Interviewer: What is the target?

Designer: An SprT-like domain-containing protein from Acidobacteriota, possibly just one domain of it. The binder is a nanobody of 119 residues.

Interviewer: I have the two starting sequences, each numbered sequentially rather than by an antibody scheme.

Target: MLVTVRHQAQAILRAAGWDLRPCPIVWSPRMSRCAGLFVVEKDRRGVWHPEIRLSIPLLRRRDRAWPVQVCGCHCRTPEEVVRRILEHELIHYKLWAEGVDFGHTDRFRQLAWEAFQHSAITHGIGHEEP

Starting nanobody: QVQLVESGGGLVQAGGSLRLSCAASGYTSGLELMGWYRQAPGKERELVAGIAVESPNTYYADSVKGRFTISRDNAKNTVYLQMNSLKPEDTAVYYCAAIRLSGGLTTYWGQGTQVTVSS

Where is the site?

Designer: It centers on a target helix carrying Arg109, Gln110, Trp113 and Glu114, followed by a loop with Gln117. The nanobody's Leu33, Leu47, Asn57 and Tyr59 gather around Trp113, while its Tyr37 hydrogen-bonds to Glu114. Every structure and binding outcome here is a prediction from modeled complexes, not a measurement.

Interviewer: The starting nanobody is the running best, then. What does Y59W+G104S do?

Designer: Predicted affinity is far lower. The binder's Tyr59 in CDR2 normally rests against the target's Arg109 and Trp113, while Gly104 in CDR3 has no consistent partner. The mutant yields no reliable pose. Tryptophan may be too bulky, but either edit could be responsible.

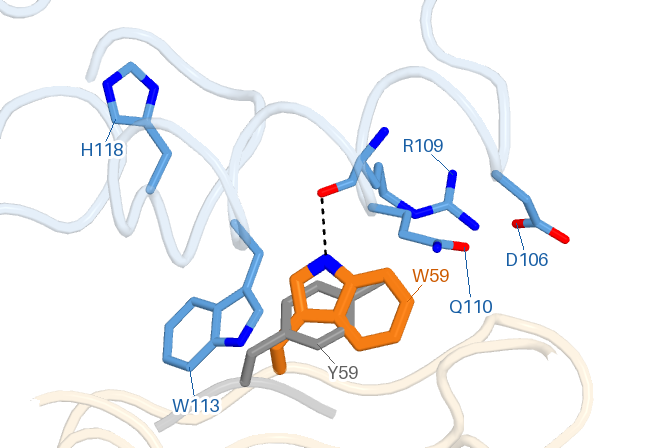
Y59W near target Arg109, Gln110 and Trp113, with the old side chain gray, the new one orange and target residues blue. Dashes in these pictures mark polar contacts in a single prediction; the text counts only contacts that most of the models share.

Interviewer: And Y59V alone?

Designer: It has lower predicted affinity than the running best. Valine still touches Arg109 and Trp113 and adds Ser119, but the pose shifts. The binder's Leu101 gains Gln117, while Leu33 and Ile99 lose Glu114 and Asn57 loses Trp113. Tyrosine's broad ring probably helps seat the whole nanobody.

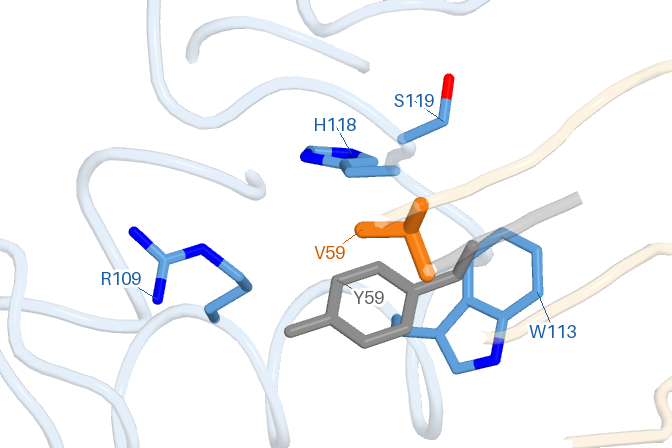
Y59V beside target Arg109, Trp113 and Ser119.

Interviewer: What about L33I+A52Y?

Designer: Predicted affinity falls a long way. The binder's Leu33 in CDR1 lies against Trp113, Glu114 and Gln117, and Ala52 in CDR2 just grazes Trp113. The mutant has no dependable pose. Branching near the backbone at 33, or a large ring at 52, might crowd this patch.

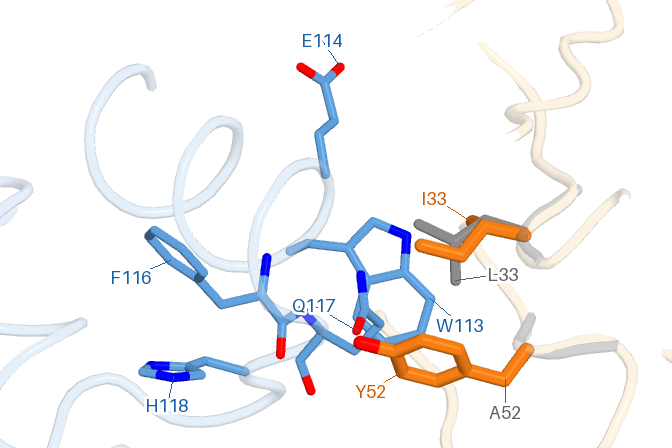
L33I+A52Y laid onto the earlier design's pose, near target Trp113, Glu114 and Gln117.

Interviewer: How does I51L+T58S compare?

Designer: Predicted affinity is about the same, so the running best stays. Before and after, both CDR2 positions only brush the target's Trp113, with 58 also brushing Ser119. Such marginal contacts seem to tolerate conservative edits.

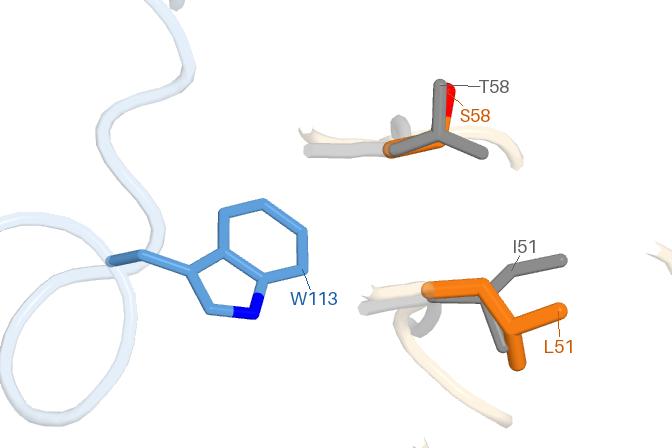
I51L+T58S with target Trp113.

Interviewer: What happens with N57D+L101T?

Designer: This mutant is much lower in predicted affinity. The binder's Asn57 leans on Trp113 and hydrogen-bonds to the backbone of Gln117, while Leu101 in CDR3 skims Glu114 and Gln117. No trustworthy pose emerges afterward. Burying aspartate's charge could be costly, though the smaller, more polar threonine may matter too.

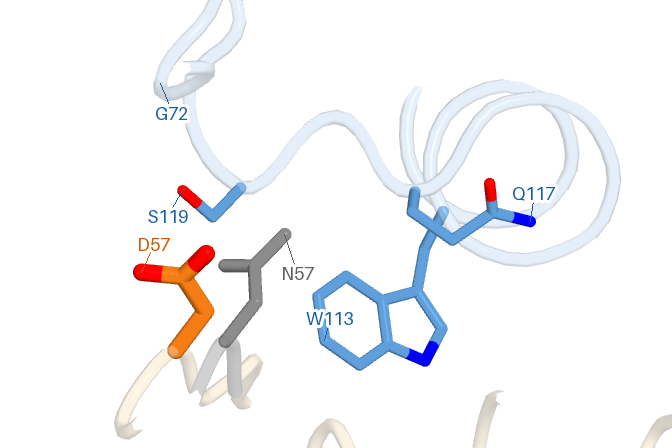
N57D among target Gly72, Trp113, Gln117 and Ser119.

Interviewer: And G104E+L105W in CDR3?

Designer: Predicted affinity is far lower here. The binder's Leu105 sits against Glu114, and Gly104 has no lasting contact. One edit adds charge and both add bulk, which might obstruct the loop's approach, but without a convincing pose the cause stays open.

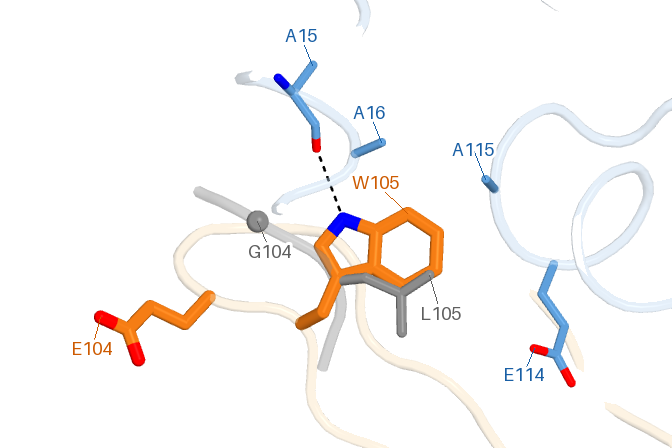
G104E+L105W near target Ala15, Ala16, Glu114 and Ala115.

Interviewer: What does L105E do by itself?

Designer: It lowers predicted affinity. Where leucine lay against the target's Glu114, glutamate brings a second negative charge, so repulsion is the likely explanation. The binder's Ile99 also loses Glu114, although Leu47 gains a backbone hydrogen bond to Gln110.

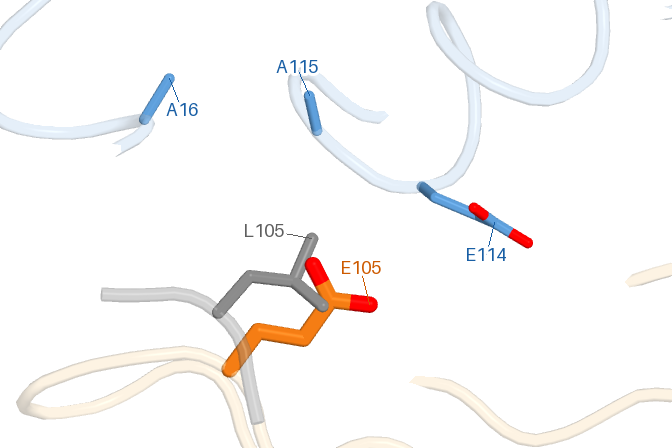
L105E beside target Ala16, Glu114 and Ala115.

Interviewer: How about I51M+T58V?

Designer: Predicted affinity hardly moves, and the edits are not kept. Methionine and valine make the same faint contacts as before, both with Trp113 and valine also with Ser119. Threonine's hydroxyl appears dispensable.

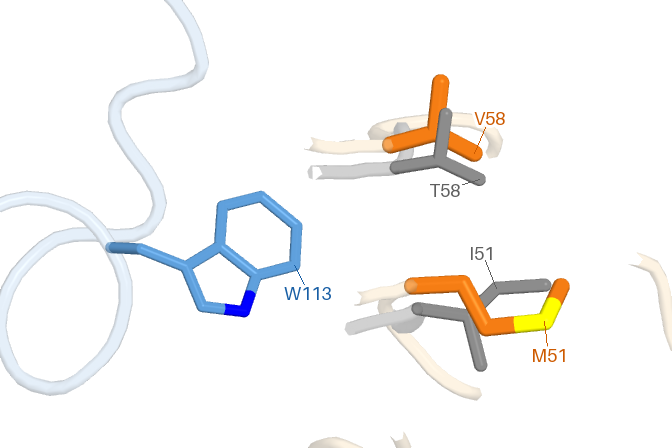
I51M+T58V with target Trp113.

Interviewer: What comes of N57L?

Designer: There is no real change in predicted affinity, so the starting nanobody remains the running best. Leucine keeps the contact with Trp113 but cannot form asparagine's hydrogen bond to the Gln117 backbone. Its nonpolar surface may make up the difference.

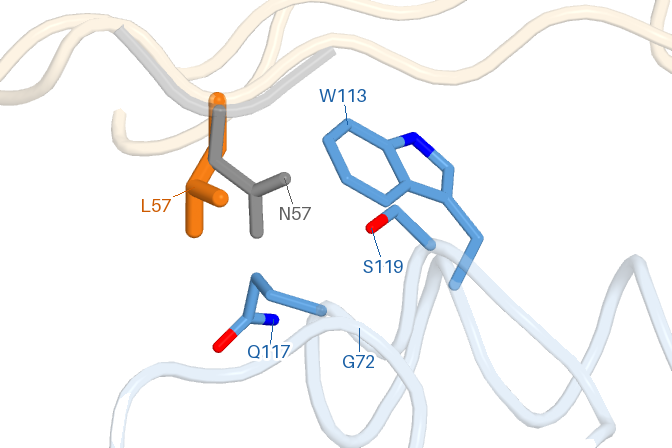
N57L among target Gly72, Trp113, Gln117 and Ser119.

Interviewer: And L33P?

Designer: Predicted affinity is much higher, and this mutant becomes the running best. Proline touches the same Trp113, Glu114 and Gln117 as leucine, so the new contacts arise around it. The binder's Glu32 and Ala52 now meet Gln117, and Asn57 hydrogen-bonds to the backbone of the target's Gly72. Proline is compact and restricts the backbone, which plausibly steadies CDR1 and lets its neighbors approach.

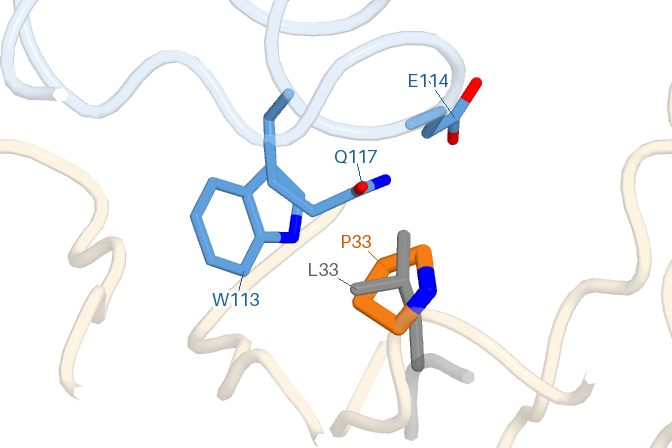
L33P against target Trp113, Glu114 and Gln117.

Interviewer: With Pro33 in place, what does Y59R+L105V do?

Designer: Predicted affinity drops sharply. Arginine keeps tyrosine's contacts with Arg109 and Trp113, but puts positive charge beside a target arginine. Binder position 105, which in the running best touches Ala115, moves to Ala16. Leu101 trades the target's Ala15 for Ala115, Gly104 loses a backbone hydrogen bond with Ala15, and Leu47 loses Gln110. Either repulsion or a displaced CDR3 could explain it.

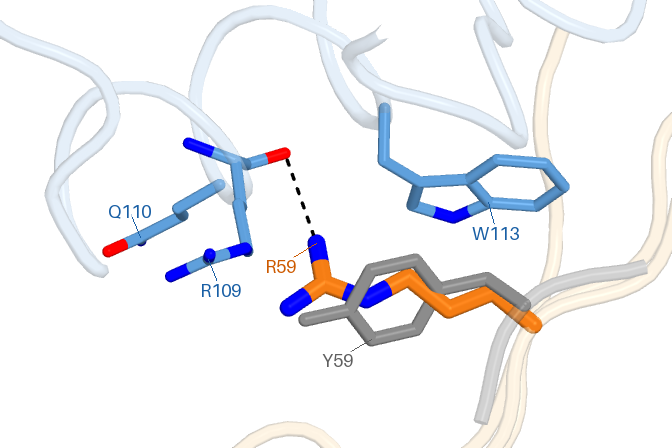
Y59R near target Arg109, Gln110 and Trp113.

Interviewer: What about Y59F+I99V?

Designer: Its predicted affinity is lower than the running best's. Phenylalanine still lies against Arg109 and Trp113, but lacks tyrosine's hydroxyl. In CDR3, shortening Ile99 to valine leaves only a glancing contact with Glu114. Each edit removes a little, and their effects can't be separated.

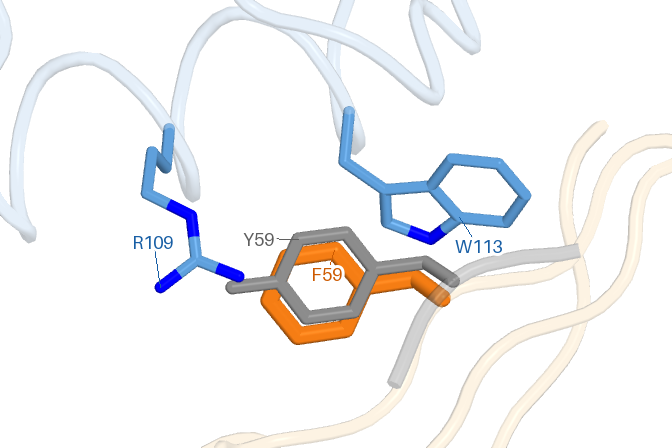
Y59F beside target Arg109 and Trp113.

Interviewer: And P33N+T58G?

Designer: That pair gives far lower predicted affinity. Pro33 had contacted Trp113, Glu114 and Gln117, and Thr58 had only grazed Trp113 and Ser119. The mutant settles into no reliable pose. Both edits allow more backbone freedom, so CDR1, CDR2 or both may loosen.

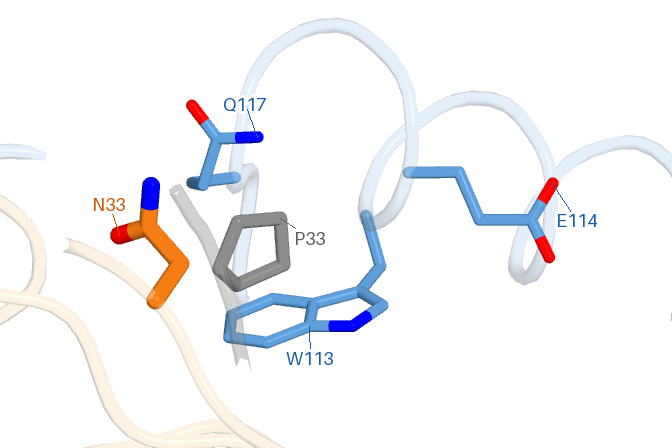
P33N near target Trp113, Glu114 and Gln117.

Interviewer: How does T28I+L105I fare?

Designer: Predicted affinity is higher, making this the running best. Position 28 in CDR1 has no stable target contact as either residue. At 105, leucine's contact with Ala115 gives way to light touches on Ala16, Trp18, Leu111 and Ala115. Isoleucine may suit that nonpolar patch, but these contacts don't clearly explain the gain, and neither edit is isolated.

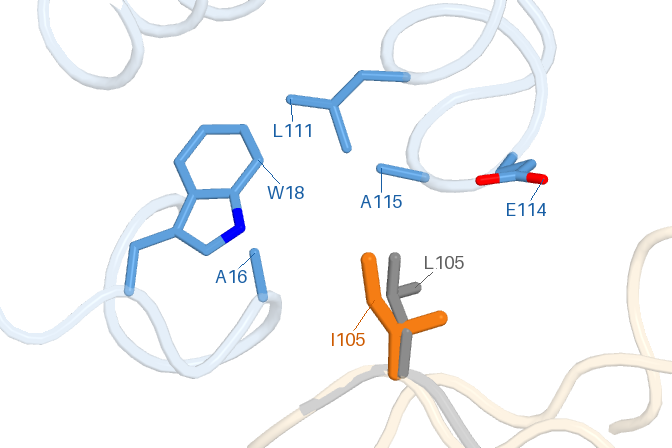
L105I near target Ala16, Trp18, Leu111 and Ala115.

Interviewer: What does E32D+S102G do on that background?

Designer: It raises predicted affinity, and both edits join the running best. In CDR1, Asp32 keeps glutamate's contact with Gln117 and adds a backbone hydrogen bond to it. In CDR3, Ser102 only skimmed the target's Ala15, whereas Gly102 bonds with it backbone to backbone. The binder's Leu101 also gains Phe116, and Ile105 settles against Ala16. Glycine may let the loop bend closer, though either edit could supply the gain.

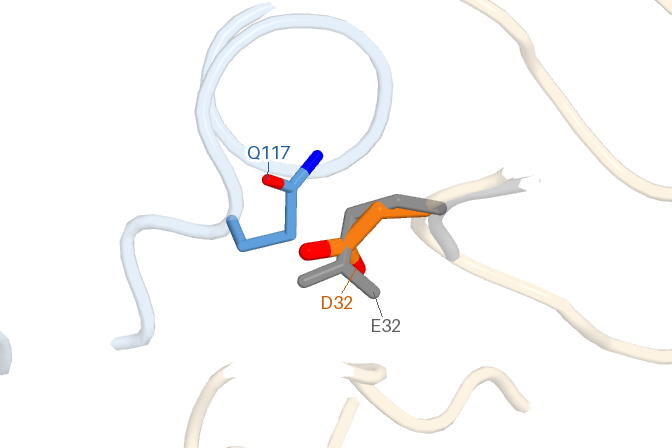
E32D beside target Gln117.

Interviewer: And G104L?

Designer: Predicted affinity is far lower. Gly104 makes a backbone-to-backbone hydrogen bond with Ala15, while leucine has no persistent target contact. Distant hydrogen bonds go too, from the binder's Asp32 to Gln117 and from Tyr59 and Tyr60 to Arg109. The loop probably needs glycine's flexibility or small size, which would also fit the earlier mutants with serine or glutamate here.

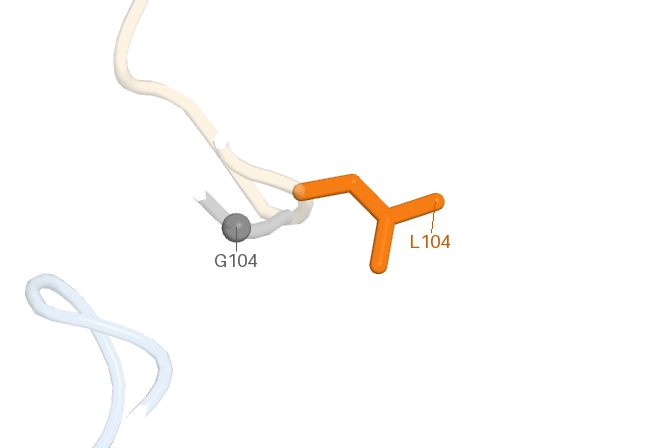
G104L with the old binder laid onto the new pose, and no target residue close enough to be drawn.

Interviewer: What about P33N+G102S?

Designer: The mutant falls well below the running best in predicted affinity, a large loss. Asn33 keeps only Trp113 of proline's three partners, and Ser102 loses glycine's bond with Ala15. The binder's Asp32 and Ala52 no longer rest on Gln117, nor Asn57 on Ser119. Leu47 gains Trp113, and Leu101 and Ile105 gain Ala115, apparently without compensating. Both loops seem to sit less well, but I can't divide the loss between the edits.

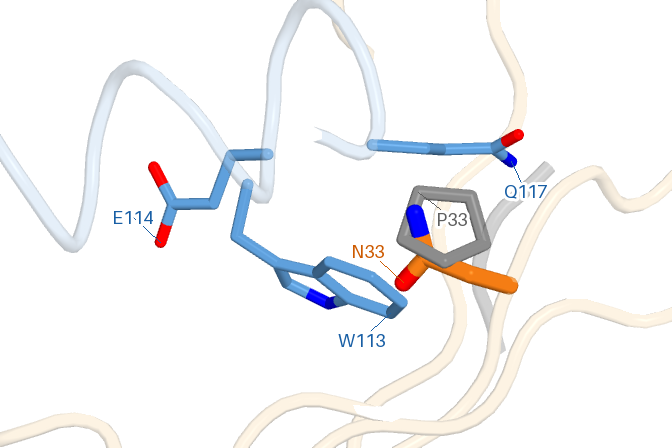
P33N with target Trp113, Glu114 and Gln117.

Interviewer: Which design is best overall?

Designer: The one carrying T28I+E32D+L33P+S102G+L105I. Its predicted affinity is far higher than the starting nanobody's, and its interface is modeled with confidence.

Its sequence is: QVQLVESGGGLVQAGGSLRLSCAASGYISGLDPMGWYRQAPGKERELVAGIAVESPNTYYADSVKGRFTISRDNAKNTVYLQMNSLKPEDTAVYYCAAIRLGGGITTYWGQGTQVTVSS

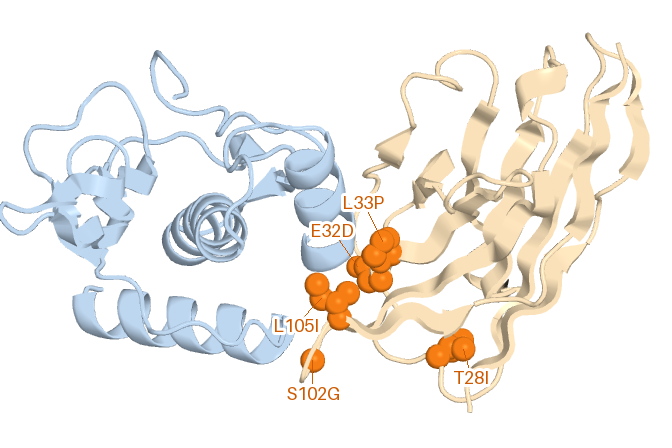
The whole final complex, with the target pale blue, the binder pale orange and side chains that differ from the start as orange spheres.

Interviewer: So what does this target want from a binder?

Designer: The predictions favor a compact, rigid proline at binder position 33, against the target's Trp113, Glu114 and Gln117, with Asp32 and Ala52 closing around Gln117. They favor tyrosine at 59, lying on Trp113 and hydrogen-bonding to Arg109, and they retain Tyr37 and Ile99 at Glu114 and Leu47 at Gln110. Asn57 bonds to the backbones of Gly72 and Gln117, though leucine is tolerated there in the starting design.

In CDR3 they favor glycines at 102 to 104, all bonding backbone to backbone with the target's Ala15. Nonpolar Leu101 and Ile105 flank them, both touching Ala16. Positions 51 and 58 accept modest substitutions.

They disfavor negative charge at 105 near Glu114, a bulky side chain at 104 and a small one at 59. Asparagine at 33, tyrosine at 52, aspartate at 57 and arginine or tryptophan at 59 also look risky, though each appears only alongside another edit.